# Editing a minibinder against a MerR family transcriptional regulator

Target, a MerR family DNA-binding regulator: MRITEAAKRLGMSPRMLRYREALGLLPPVREQGAHRRFGPEELAAVAQGVELEKRFDVSPAELAFALRVLSEPAVAAAVRDLGVRIGRIQVPRRALDFEKEKALRLLRPSGGAQQAGARDRPRPGRA

Starting binder, 65 residues in three helices: MKKKKELKKLEKKFDRIIEVVLAAIEYLIITGQFSAEELKEMFKEIFGEDFLEAFEKVLKKIKKQ

This is the structural model for those sequences.
Amino acid sequence: MRITEAAKRLGMSPRMLRYREALGLLPPVREQGAHRRFGPEELAAVAQGVELEKRFDVSPAELAFALRVLSEPAVAAAVRDLGVRIGRIQVPRRALDFEKEKALRLLRPSGGAQQAGARDRPRPGRA
Amino acid sequence: MKKKKELKKLEKKFDRIIEVVLAAIEYLIITGQFSAEELKEMFKEIFGEDFLEAFEKVLKKIKKQ
């Protein structure tokens, strides 16, 4: 169906539905040229998006931005960078702890581990 | 930064970003555009493990629906 008829069925203005389309809030066309602008799946997706916007109290522009955060590495990096700068995202605790743990293991005077590595050298080079 | 009010504004904006990202995650799962597993890894890469509890709540809500 055409966008104006779809908008009527969804209970919104054609301008609002075009706005959502421009924001990227409609599901992508999966197949080339074989599909109408709006079928039942597209209408259901828009209706689901509207319901989510109400439930989370988010605007269409906010939802579109969130989709970009998830799909665009540059946007994701900017959001992560903001979170780190304001202290809401920790520098990956796991990565820091892992690097600390690796350093501590290398610095430990565990002769058994070092001796095992040197003596149990399982890599005979090319032979 | 010395400006306490500006930091709190940024914190609120950041918290809002997480909320809208969670809404987008539910949208993408419901519309079949991504698997929950793909989105979990994407979410973790961006926000870290501390926020995965919020992600799991979204999954729990979807399974109830």

The site was largely helical. Target L52, F56, A66, L67, L70, V79 and I86 formed a nonpolar surface, accompanied by the charged R55, E62 and R88. The binder laid its first helix along this surface, with support from its second. All structures and changes in binding described here were computed, not measured. Each candidate was compared with the baseline, the best design up to that point.

## 1. E19K + V21T + I30V + E45Y

I'd call E19K + V21T + I30V + E45Y a predicted winner for binding the target. In helix 1, K19 packed against target F56 and hydrogen-bonded to its backbone, where glutamate had only grazed it. T21 kept target L70 but gave up A66 and V69, V30 still met target Q48, and binder Q33 left target P28. In helix 2, Y45 turned a marginal contact with target R80 into packing against R80 and K100. No edit could be credited alone, and all four were carried forward.

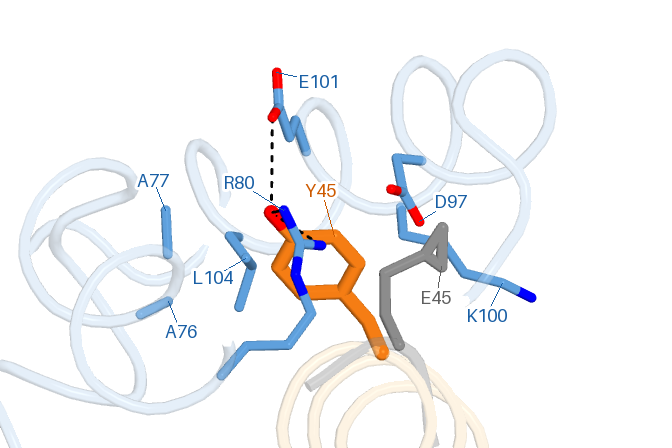
E45Y near target R80 and K100, with the old binder laid onto the new pose (old side chain gray, new orange, target residues blue). Dashes in these pictures mark polar contacts in a single prediction; the text counts only contacts that most of the models share.

## 2. L39W

When introduced into this binder, L39W severely impaired predicted binding. L39, in helix 2, had no consistent target contact, yet the variant could not be placed reliably. Lost contacts did not explain this; the bulky indole may have disturbed the binder's own packing.

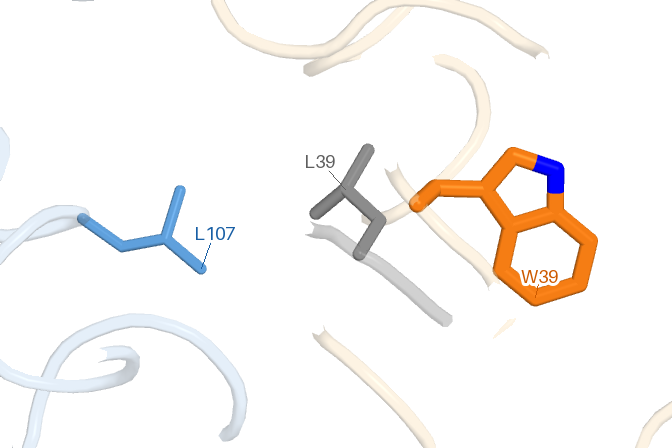
L39W near target L107, with the variant laid onto the earlier pose.

## 3. M42I + I46L

Were the binder to take on M42I + I46L, the expected result would be an improvement in binding. M42 had rested on target L104 and L107, whereas I42 met L70 in the main site. L46 kept isoleucine's partners, target V69, A76 and V79. Binder L28 also gained target L70, and Y45 gained target A76, suggesting that helix 2 sat more snugly. Both edits entered the baseline.

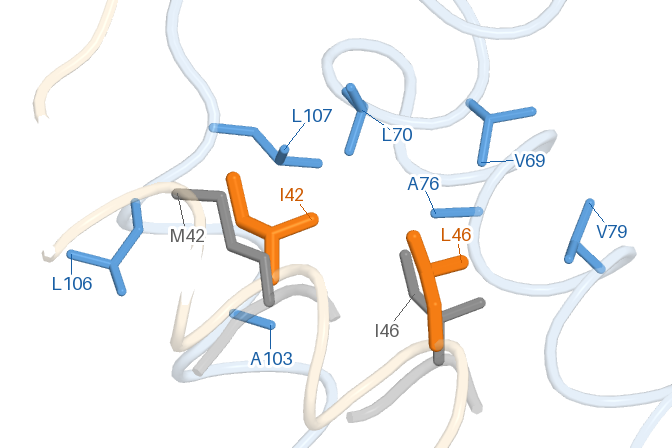
M42I and I46L with target V69, L70, A76 and V79.

## 4. E11N

All told, the E11N variant was predicted to bind about as well as the baseline. E11, in helix 1, had only brushed target I86 and R88. Asparagine packed against R88 and hydrogen-bonded to it through backbone and side chain, while binder F14 lost target V79. The new bonds brought no clear net gain, and the edit was not kept.

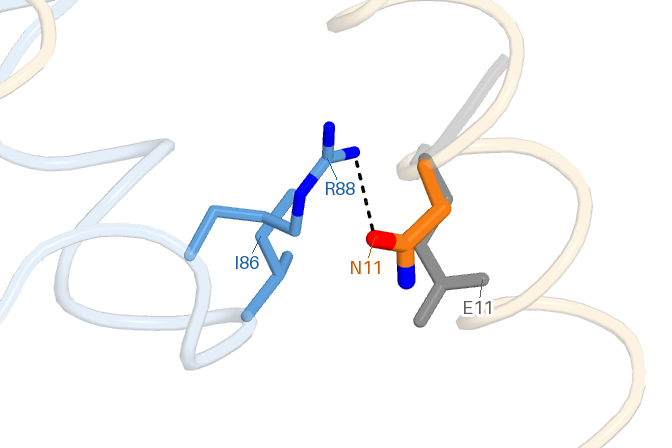
E11N beside target I86 and R88.

## 5. K61H

For this binder, K61H helped modelled binding. The helix 3 lysine had put a positive charge close to target R55. Histidine, usually neutral, instead packed against that arginine and hydrogen-bonded to it. Replacing repulsion with a favorable contact probably explained the gain, and H61 was retained.

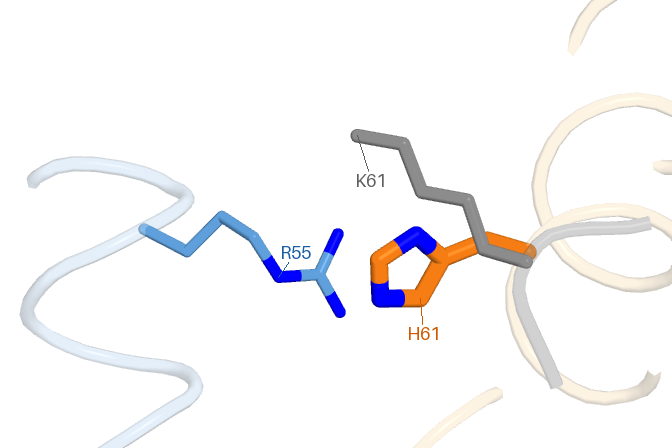
K61H beside target R55.

## 6. K19L + Y45E

Relative to the baseline, K19L + Y45E made the computed interaction weaker. L19 still lay against target F56 but lacked the hydrogen bond to its backbone. Y45 had covered target A76, A77 and R80, and its own backbone had bonded to R80. Glutamate scarcely reached that arginine, despite its opposite charge. Either edit could have been responsible, and neither was kept.

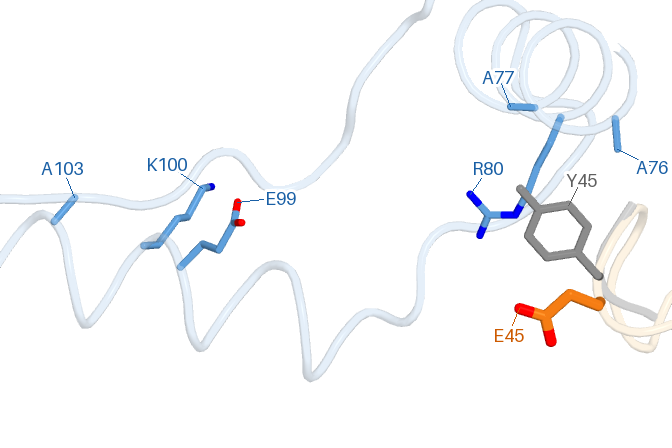
Y45E with target A76, A77 and R80.

## 7. L7V + E26Y + L28V + D50N

I'd call L7V + E26Y + L28V + D50N a heavy loser for predicted binding. The shorter valines withdrew from the surface: V7 lost target I86, and V28 only skimmed target L67 and L70. Y26 kept target L52 but exchanged the salt bridge with R55 for a hydrogen bond. Binder position 50 made no steady contact either way, and T31 lost target A45. Several losses plausibly added up, and the baseline stood.

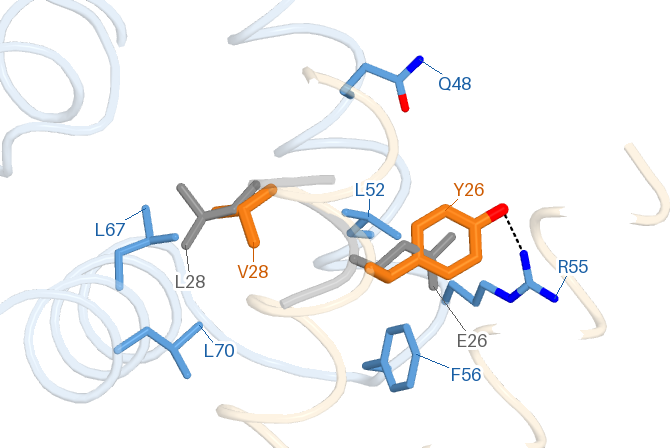
E26Y and L28V with target L52, R55, L67 and L70.

## 8. A23D

When introduced into this binder, A23D sharply impaired computed binding. A23, in helix 1, had sat against target F56, and with aspartate no reliable binding mode emerged. The likely cause was the cost of stripping water from a carboxylate beside a nonpolar ring. Alanine stayed.

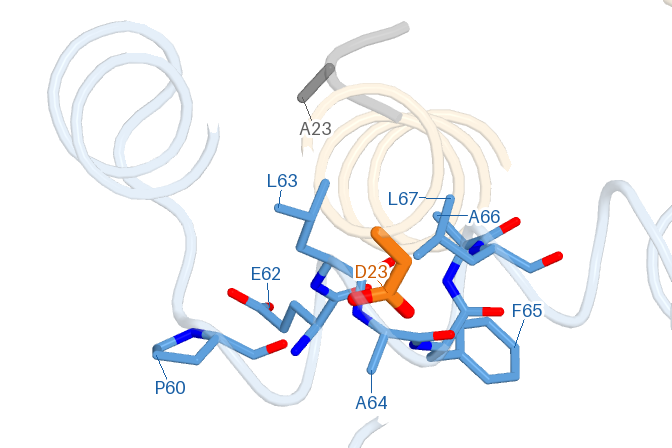
A23D near target E62, L63 and A66, with the variant laid onto the earlier pose.

## 9. R16Q + L39D

Were the binder to take on R16Q + L39D, the predicted result would be a large loss of binding. R16 had formed a salt bridge with target E62 and a hydrogen bond to the backbone of target D57. Glutamine lost both, though it still touched and hydrogen-bonded to E62. L39 by now rested on target L70, a contact that aspartate abandoned. Both losses could have mattered, and the pair was dropped.

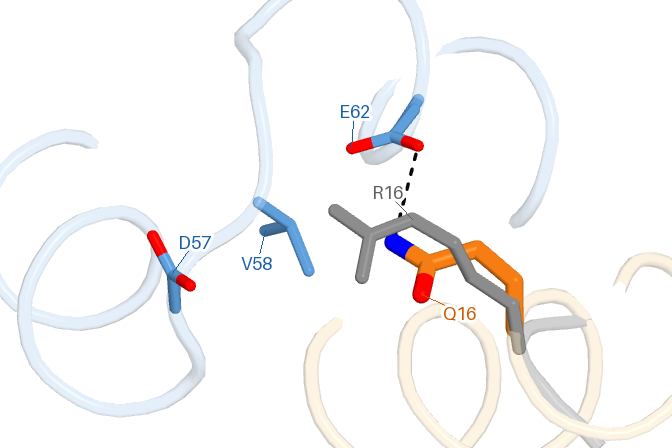
R16Q with target D57, V58 and E62.

## 10. F14Q + Y27I

All told, the F14Q + Y27I variant was predicted to bind far more weakly. F14 had nestled among target V79, L82, G83, I86, R88 and I89. Farther along helix 1, Y27 had contacted target G49, L52 and L67 and bonded to the backbone of target L25. Without these rings the binder had no dependable placement, suggesting that at least one was an anchor. Both rings stayed.

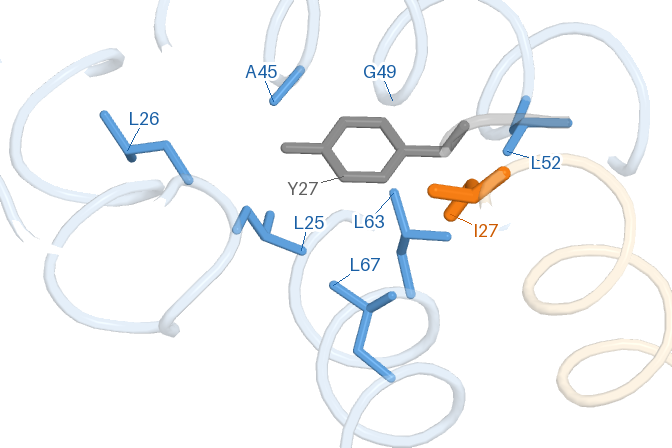
Y27I with target L25, G49, L52 and L67.

## 11. I17L + F47L

For this binder, I17L + F47L greatly hindered predicted binding. L17 engaged target F65 and V79 more fully than isoleucine had, while position 47 in helix 2 moved from target V79 to I89. These contacts did not account for so large a drop, and altered packing within the binder was one possibility. Neither edit advanced.

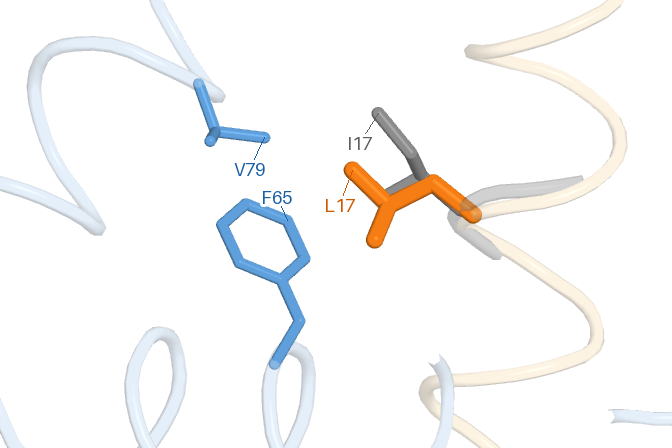
I17L with target F65 and V79.

## 12. I25V + E26I + F34L + E38W

Relative to the baseline, I25V + E26I + F34L + E38W made the modelled interaction much weaker. V25 retained target L70, and binder positions 34 and 38 had no steady target contact before or after. I26 touched target L52 and F56 but could not form the R55 salt bridge, and binder H61 stopped packing against that arginine. As in candidate 7, losing E26 was a suspect, though not isolated. The set was discarded.

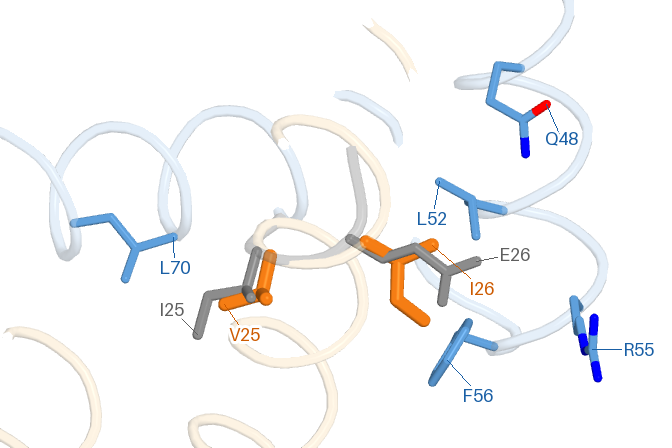
E26I and I25V with target L52, R55, F56 and L70.

## 13. F14I + V20L + Y27Q + E38L

I'd call F14I + V20L + Y27Q + E38L a predicted loser for binding, by a wide margin. It removed the rings at binder positions 14 and 27 and enlarged V20, which had fitted against target V58, E62 and A66. E38 had made no lasting contact. No convincing complex emerged, echoing candidate 10 and again implicating the rings. The baseline was unchanged.

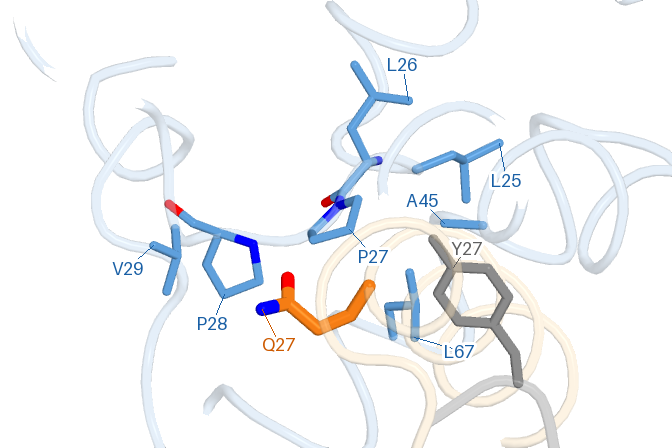
Y27Q near target L25, A45 and L67, with the variant laid onto the earlier pose.

## 14. V20A + Y27W

When introduced into this binder, V20A + Y27W improved predicted binding. A20 kept only target E62 among valine's partners. W27 spread over target L25, L26, Q48, L52 and L67, and hydrogen-bonded to the backbone of target A45 rather than L25. Binder K19 also gained target V58, and L22 gained target F56. The broader ring may have filled its site better, or alanine may have let the helix settle. Both were carried forward.

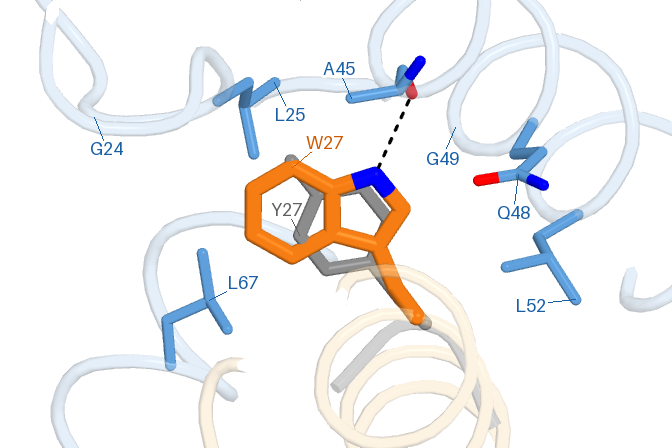
Y27W with target L25, A45, Q48, L52 and L67.

## 15. L39I

Were the binder to take on L39I, the expected result would be weaker binding. Isoleucine lost leucine's contact with target L70. Binder F14 and L46 also lost target V79, and Y45 lost target A76. Branching nearer the backbone may have shifted helix 2, so shape appeared to matter even at equal size. Leucine stayed.

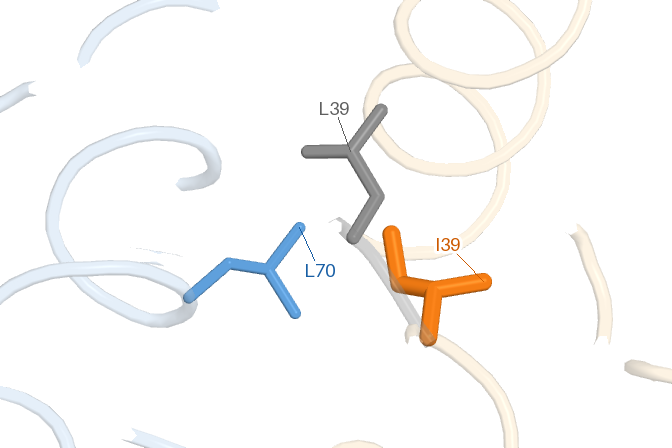
L39I beside target L70.

## 16. D15Y + T21V + A24F + F51Y

All told, the D15Y + T21V + A24F + F51Y variant was computed to bind much more weakly. D15 had paired with target R88, T21 had touched target L70, A24 had tucked against target A66 and L67, and F51 had grazed R88. The variant could not be positioned with confidence and was dropped. Crowding at position 24 and removal of the salt bridge were plausible causes.

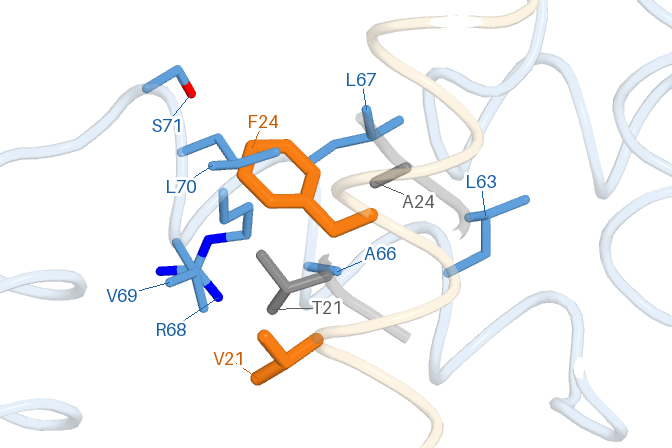
A24F and T21V near target A66, L67 and L70, with the variant laid onto the earlier pose.

## 17. L39N + V58M

For this binder, L39N + V58M strongly hindered modelled binding. N39 hardly reached target L70, and in helix 3, M58 lost valine's faint contact with target F56. The result fitted a preference for leucine at position 39, although methionine could have contributed. Neither was kept.

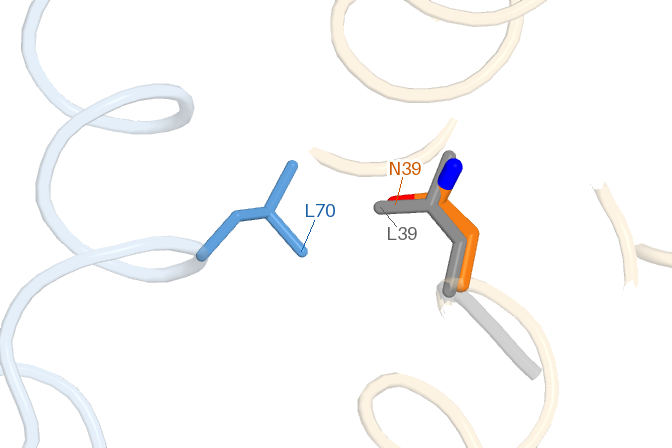
L39N beside target L70.

## 18. F51Y

Relative to the baseline, F51Y made the predicted interaction neither clearly stronger nor weaker. Either ring at this helix 3 position merely brushed target R88. Binder W27 gained target P27, while F14 lost target V79. The edit was not kept, but its neutrality pointed to the other edits as the trouble in candidate 16.

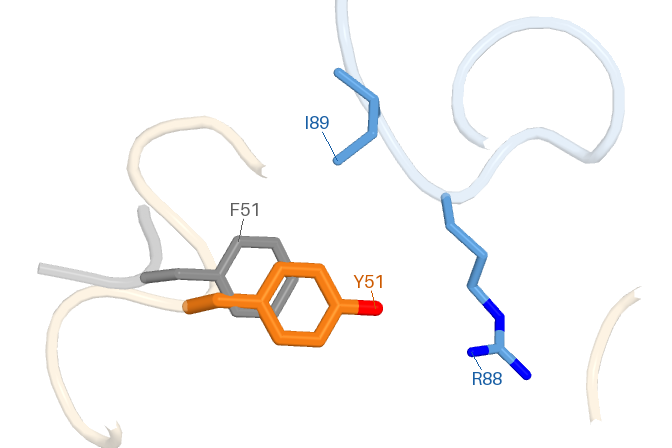
F51Y with target R88 and I89.

## The resulting binder

The best design was candidate 14: MKKKKELKKLEKKFDRIIKATLAAIEWLIVTGQFSAEELKEIFKYLFGEDFLEAFEKVLKHIKKQ

It carried E19K + V20A + V21T + Y27W + I30V + M42I + E45Y + I46L + K61H. Its predicted binding was far better than the starting binder's, and its interface was modelled with confidence.

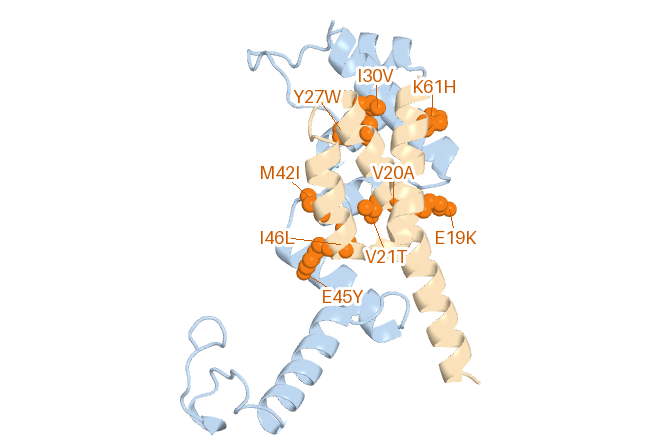
The final complex, with the target pale blue, the binder pale orange and side chains that differ from the start as orange spheres.

## What the target wants

The predictions favored a long helix with two aromatic anchors: F14 in the target patch from V79 to I89, and W27 among target L25, L52 and L67. Between them, small binder residues at 20, 23 and 24 suited the close approach, followed by L28 against target L67. Helix 2 did best with L39 and I42 on target L70, Y45 along target R80, and L46 and F47 on target V79.

Among polar contacts, the favored design paired binder D15 with target R88, R16 with target E62, and K19 with the backbone of target F56. Target R55 was met by binder E26 and H61, with histidine preferred to lysine.

Single edits argued against a negative charge at binder position 23, lysine at 61, and tryptophan or isoleucine at 39. Combined edits argued, less specifically, against removing the interface rings or salt bridges, shortening the contacting leucines, or adding bulk at 24.